# Substitutions in a minibinder against a *Mediterraneibacter* TerB family tellurite resistance protein

Target sequence: MTQKEKESYLQAMLYVARIDGERDAEESESIRKFAQKLKLENADQKIRHLSKELCEGKELRDVLSGIQDRNKKLILIYELVLLACVDGHYSSEENDALRRICAILYVEFEKLREIRDLVKEYCEFRRHAEYVLERKVVLQQILQELKQ

Starting binder sequence: MSEEQRKKFLVLLGFELINRIFIVSGKSEASKLFIGEEEKALFRKIRKKVKELPPDASDEEIQDVVLDEVAKFYIINL

Backbone model:
Amino acid sequence: MTQKEKESYLQAMLYVARIDGERDAEESESIRKFAQKLKLENADQKIRHLSKELCEGKELRDVLSGIQDRNKKLILIYELVLLACVDGHYSSEENDALRRICAILYVEFEKLREIRDLVKEYCEFRRHAEYVLERKVVLQQILQELKQ
Amino acid sequence: MSEEQRKKFLVLLGFELINRIFIVSGKSEASKLFIGEEEKALFRKIRKKVKELPPDASDEEIQDVVLDEVAKFYIINL
């Protein structure tokens, strides 16, 4: 991904985080972790600058304009849905914002539904990870399948 | 459990997520993911990323890397 595309992703996340008001600590941490995953230099400074542009009225179409590749659009929508679900609640306001983003990106609403279902399974799996890790009986069979 | 066994177990949890996604989406042949060249490449990419994590990376950090790569693979290819 180019630096411009990384900034567009980050700014879209900041946009969604502000939908219900000021972003909370969980959303702020998720956004920092995302910037770190992208290996953005000066992430805190970038976050402040991109947030300022949104406060000054930068339009959602302009935030998204640099993202043309379908795969990059789908990954963005995934990251936005994941962010919206970080506190365990996916609000109707966040859903409306994601539908607008899909419309701007020319991504079908059925794909948004598929991504939402995937993220729901992701979040449920994370909450139950300790249960899966405690199933020691299955571990040996799984490890044999991974032997090369 | 050794660190190598722990990392292998967390990779397997990621492939369990693939199976759950396929079931929910109505695609019942998730087990074929371990056979195809794209799936083998995904597995190698995941192992490389997990090896690049610090030695003191938590189980949650390893799981997040695995689940994130699996989710992206599904979104793009399936």

All structures and outcomes described here were computed by structure prediction, and none was tested experimentally.

## L to F at position 13 and F to H at position 43

Changing L to F at position 13 and F to H at position 43 was computed to be favorable, and this variant became the current lead. In binder helix 1, L13 had packed against target V132, whereas F13 made no steady target contact. Position 43, in helix 3, made none before or after. The contacts did not explain the gain, and neither substitution was tested alone.

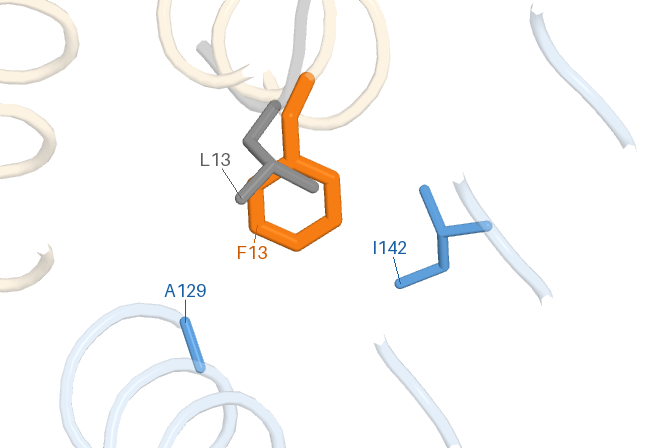
L to F at position 13 near target A129 and I142, with the old side chain gray, the new one orange and target residues blue. Dashes in these pictures mark polar contacts in a single prediction; only those that persist from model to model count as bonds in the text.

## L to F at position 67

With L to F at position 67, the binder was predicted to bind more tightly, and the substitution was kept. In helix 4, L67 had rested on target Y122, while F67 also reached Y78 and L118. The larger ring probably filled this hydrophobic patch better. Binder I21, Q63 and D64 also gained contacts with target Y122.

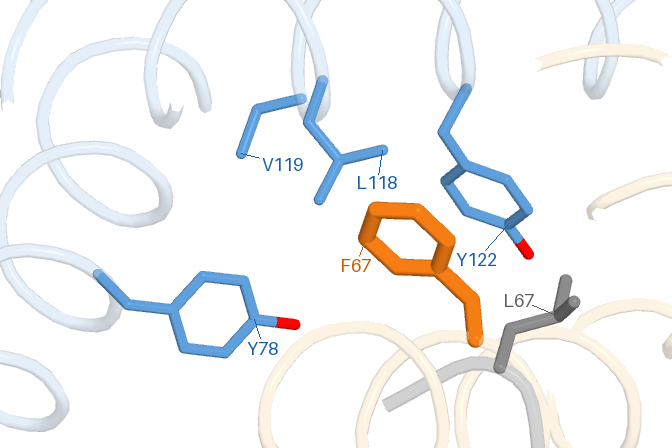
L to F at position 67, with target Y78, L118, V119 and Y122.

## I to K at position 75

Substituting I to K at position 75 was predicted to destabilize the complex severely, and was rejected. Binder I75, in helix 4, had packed against target L74, Y78 and I115, but the variant could not be placed reliably. Burying a charge among these side chains was probably costly.

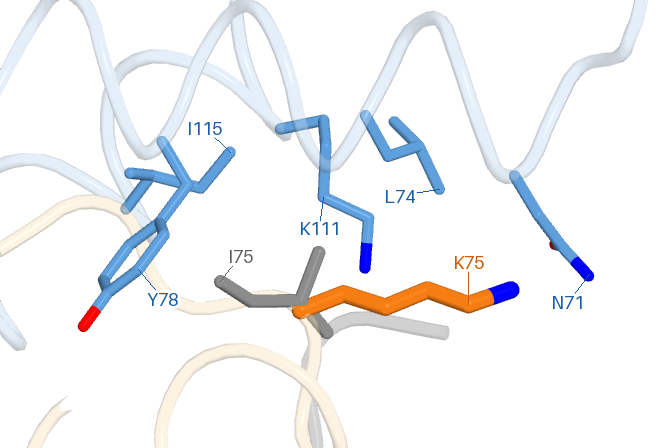
I to K at position 75, overlaid on the earlier pose, with target L74, Y78 and I115.

## I to V at position 75

I to V at position 75 was predicted to be harmless but no improvement, so isoleucine stayed. Binder V75 still met target L74 and I115, although it no longer reached Y78. A slightly smaller branched hydrophobic residue apparently sufficed.

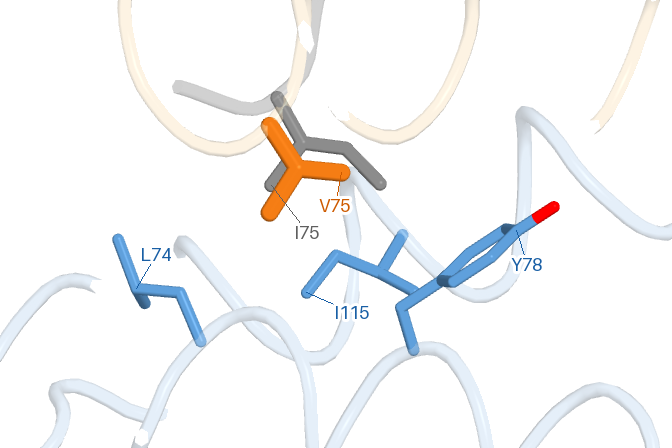
I to V at position 75, with target L74, Y78 and I115.

## F to W at position 13 and I to M at position 75

The modelled interaction became much weaker with F to W at position 13 and I to M at position 75, and both were discarded. Binder F13 had only grazed target V132, while binder I75 had sat against target L74, Y78 and I115. No reliable binding arrangement emerged for the variant. The bulky tryptophan or the flexible, unbranched methionine could have been responsible.

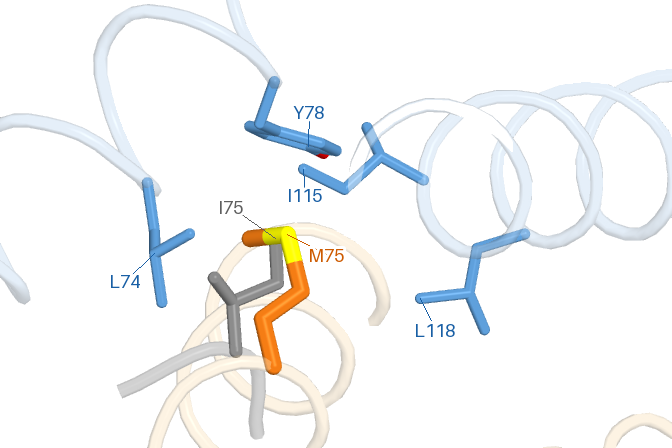
I to M at position 75, with target L74, Y78, I115 and L118.

## F to L at position 13, I to Y at position 21 and A to M at position 71

Together, F to L at position 13, I to Y at position 21 and A to M at position 71 were computed to be strongly favorable, giving a new lead. The binder shifted, and the restored L13 packed against target L139 and I142. In helix 1, Y21 lay on target F125, where I21 had also touched E121 and Y122. In helix 4, M71 extended alanine's contact with target Y78 to L118 and Y122.

Binder I18 gained target Y122 and F125, and binder F9 gained L143, while binder Q63 and D64 lost their hydrogen bonds to Y122. Broader hydrophobic packing plausibly outweighed those losses, although no single substitution could be credited.

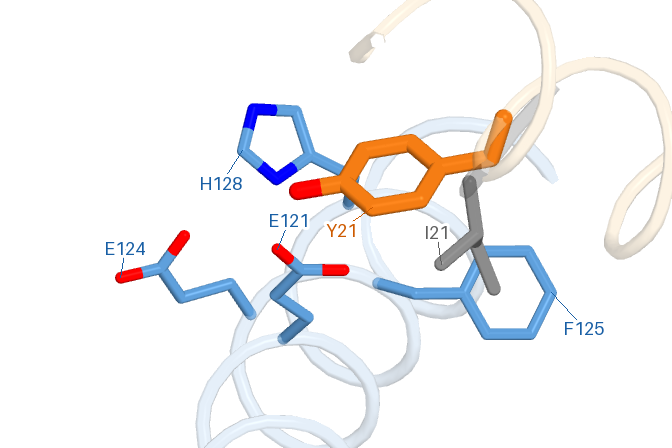
I to Y at position 21, with the old binder overlaid on the new pose and target E121, E124, F125 and H128.

## I to A at position 18

The variant with I to A at position 18 was predicted to bind far more weakly and was dropped. In helix 1, I18 had packed against target Y122 and F125, whereas A18 made no steady contact. Binder F22 also lost target E121. Alanine was probably too short to cover the aromatic pair.

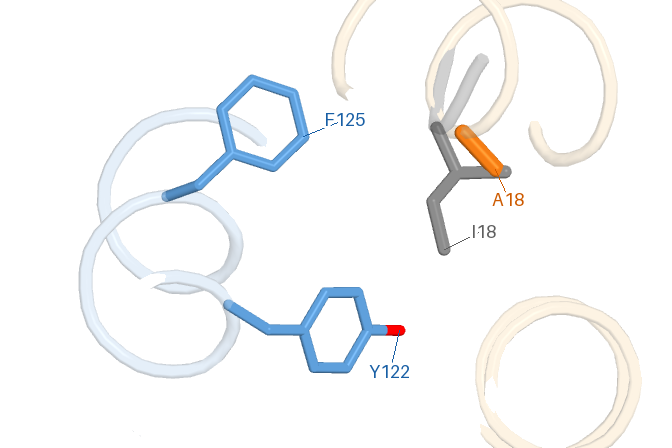
I to A at position 18, with target Y122 and F125.

## E to V at position 29

E to V at position 29 was predicted to be helpful and entered the lead. Neither residue at this helix 2 position contacted the target steadily, so any effect was presumably indirect. Elsewhere, binder L17 gained target L133, and binder Y21 gained packing and a hydrogen bond with target E121. Binder I75 lost a backbone hydrogen bond to target K111.

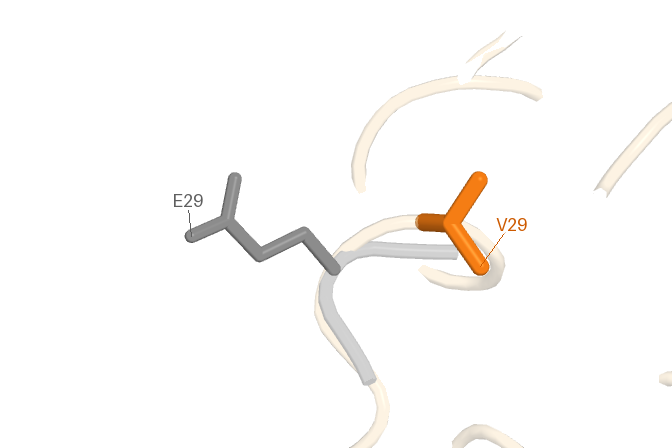
E to V at position 29, with the old binder overlaid on the new pose and no target residue close enough to draw.

## Y to L at position 21, Q to E at position 63 and D to L at position 64

Combining Y to L at position 21, Q to E at position 63 and D to L at position 64 was computed to be highly unfavorable, and the current lead stood. Binder L21 packed on target Y122 and F125 but could not form tyrosine's hydrogen bond to E121. In helix 4, E63 traded packing on target L133 for a hydrogen bond to Y131 and a salt bridge with R135. Binder L64 touched target R126 without the former salt bridge. The binder moved, and its L13 and L17 left target L133. The new polar contacts apparently did not compensate.

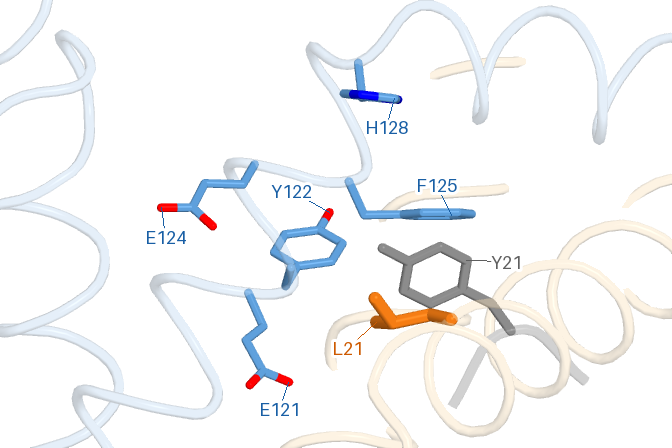
Y to L at position 21, with target E121, Y122 and F125.

## E to F at position 16, I to N at position 18 and K to L at position 72

E to F at position 16, I to N at position 18 and K to L at position 72 were jointly predicted to be very harmful, and none was retained. The variant had no dependable placement. Binder E16 had lacked steady target contacts, while binder K72 had packed on target I75 and Y78, near the like-charged K37. Putting polar asparagine against target Y122 and F125 was a plausible cause, given the alanine result at position 18, but was not isolated.

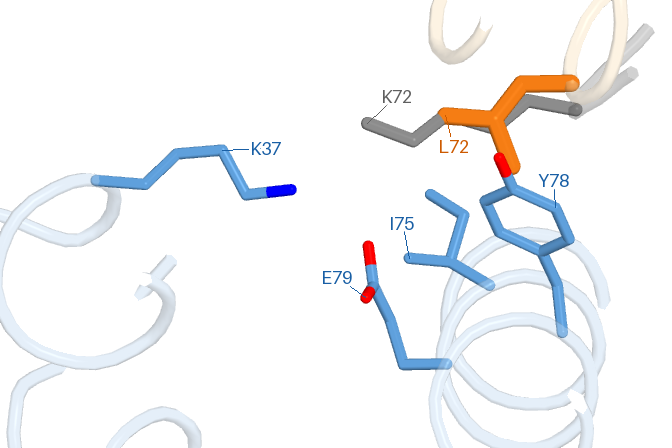
K to L at position 72, with target K37, I75, Y78 and E79.

## N to Q at position 19 and Y to I at position 21

With N to Q at position 19 and Y to I at position 21, the modelled interaction weakened sharply, so the lead was unchanged. Binder position 19 had no steady target contact in either form. Binder I21 packed on target E121 and Y122 but lacked tyrosine's hydrogen bond and its contact with F125. The binder shifted, and its I18 left target Y122 and F125, suggesting that tyrosine had helped position helix 1.

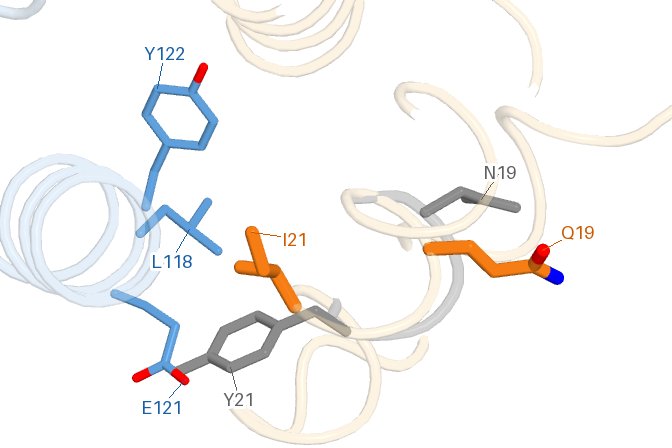
Y to I at position 21 and N to Q at position 19, with the old binder overlaid on the new pose and target L118, E121 and Y122.

## F to L at position 22

F to L at position 22 was predicted to destabilize the complex greatly and was not adopted. In helix 1, F22 had spanned target L118, E121, Y122 and F125, whereas L22 only brushed L118. Binder Y21 also lost its hydrogen bond to target E121. Leucine probably lacked the reach and flat face needed here.

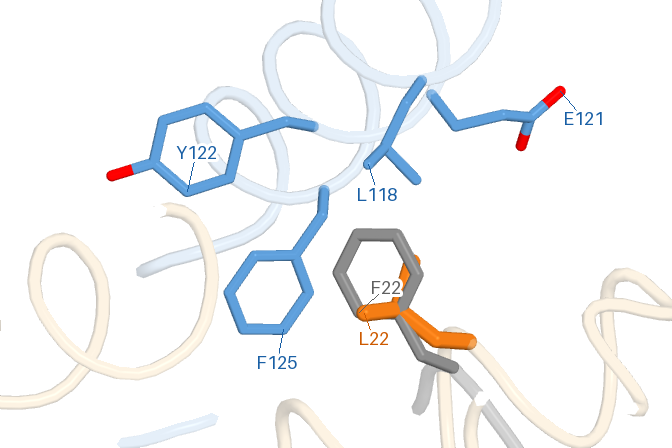
F to L at position 22, with target L118, E121, Y122 and F125.

## D to T at position 68

D to T at position 68 left predicted binding essentially unchanged, and aspartate was retained. In helix 4, D68 had formed a salt bridge with target K37 and a hydrogen bond to Y78, but lay near the negatively charged E79. Binder T68 only skimmed target K37 and Y122. Relief of repulsion may have offset the lost bonds.

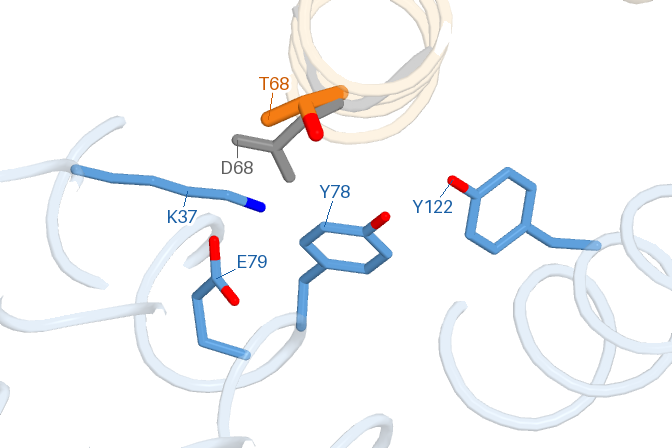
D to T at position 68, with target K37, Y78, E79 and Y122.

## E to S at position 16 and D to N at position 68

The pair E to S at position 16 and D to N at position 68 was computed to be neutral and was not carried forward. Binder position 16 remained without steady target contact. Binder N68 kept the hydrogen bond to target Y78, losing both the attraction to K37 and the repulsion from E79. Again, the charge seemed dispensable.

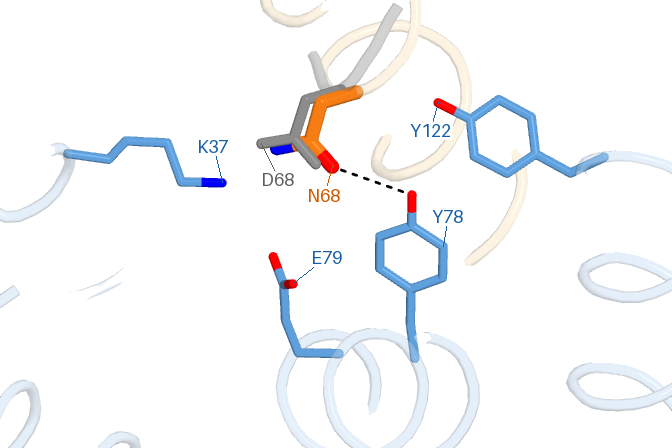
D to N at position 68, with target K37, Y78, E79 and Y122.

## F to W at position 22 and M to H at position 71

A variant carrying F to W at position 22 and M to H at position 71 was predicted to bind much more weakly and was set aside. Binder W22 retained only target L118 from phenylalanine's contacts. Binder H71 kept methionine's partners and added a hydrogen bond to target Y78, but binder L13 and L17 lost target L133, and binder I18 lost Y122. Tryptophan may have been too large, or histidine too polar.

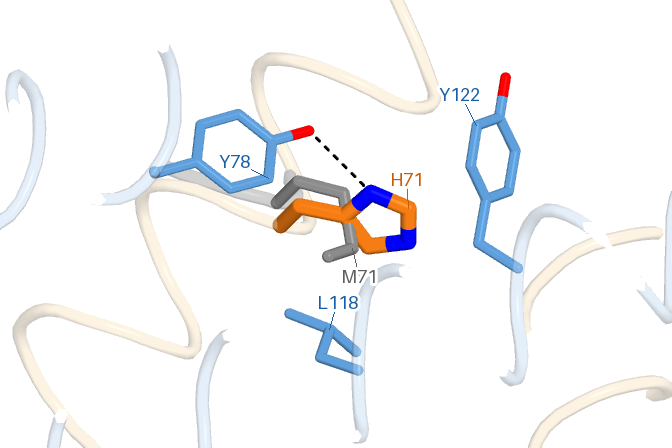
M to H at position 71, with target Y78, L118 and Y122.

## E to Q at position 16 and Y to F at position 21

E to Q at position 16 with Y to F at position 21 was computed to be unfavorable, and the current lead was kept. Binder Q16 made marginal contact with target V138. Binder F21 packed on target L118, E121, Y122 and F125 but lacked the hydroxyl that had bonded to E121. The binder shifted, and its L17 and I18 left target F125. The hydroxyl may have helped hold helix 1 in place, although its removal was not tested alone.

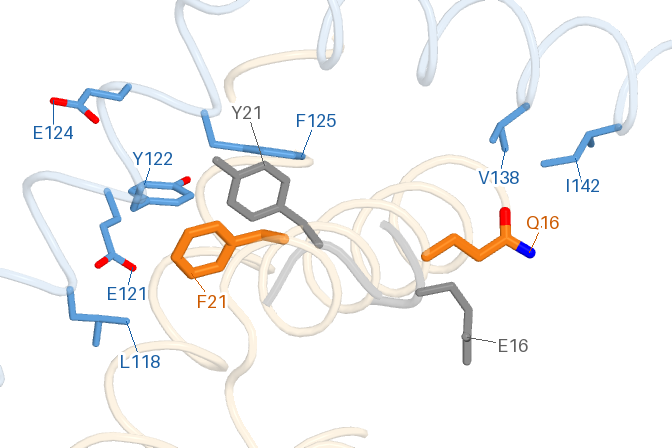
Y to F at position 21 and E to Q at position 16, with target E121, Y122, F125 and V138.

## Final design

The best design was the lead obtained with E to V at position 29, which also carried Y21, H43, F67 and M71, with L13 restored. It was predicted to bind far more tightly than the starting binder, through a confidently modelled interface.

Final binder sequence: MSEEQRKKFLVLLGFELINRYFIVSGKSVASKLFIGEEEKALHRKIRKKVKELPPDASDEEIQDVVFDEVMKFYIINL

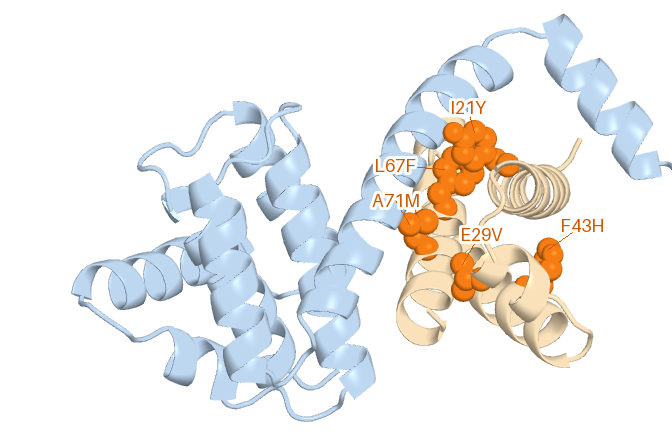
The final complex, with the target pale blue, the binder pale orange and side chains that differ from the start as orange spheres.

The predictions favored close hydrophobic packing of binder helices 1 and 4 against target Y78, L118, Y122, F125 and L133. In helix 1, they favored isoleucine at position 18, phenylalanine at 22 and, at 21, a tyrosine able to hydrogen-bond to target E121. In helix 4, they favored phenylalanine at 67 and isoleucine or valine at 75, against target L74 and I115. Binder M71 and the salt bridge from binder D64 to target R126 belonged to the best interface, but were never varied alone. Position 68 tolerated neutral polar residues, and valine was preferred to glutamate at 29, outside the contact surface. The predictions argued against shrinking binder positions 18 or 22, placing lysine at 75, or making combinations that replaced Y21 or introduced tryptophan at 13 or 22.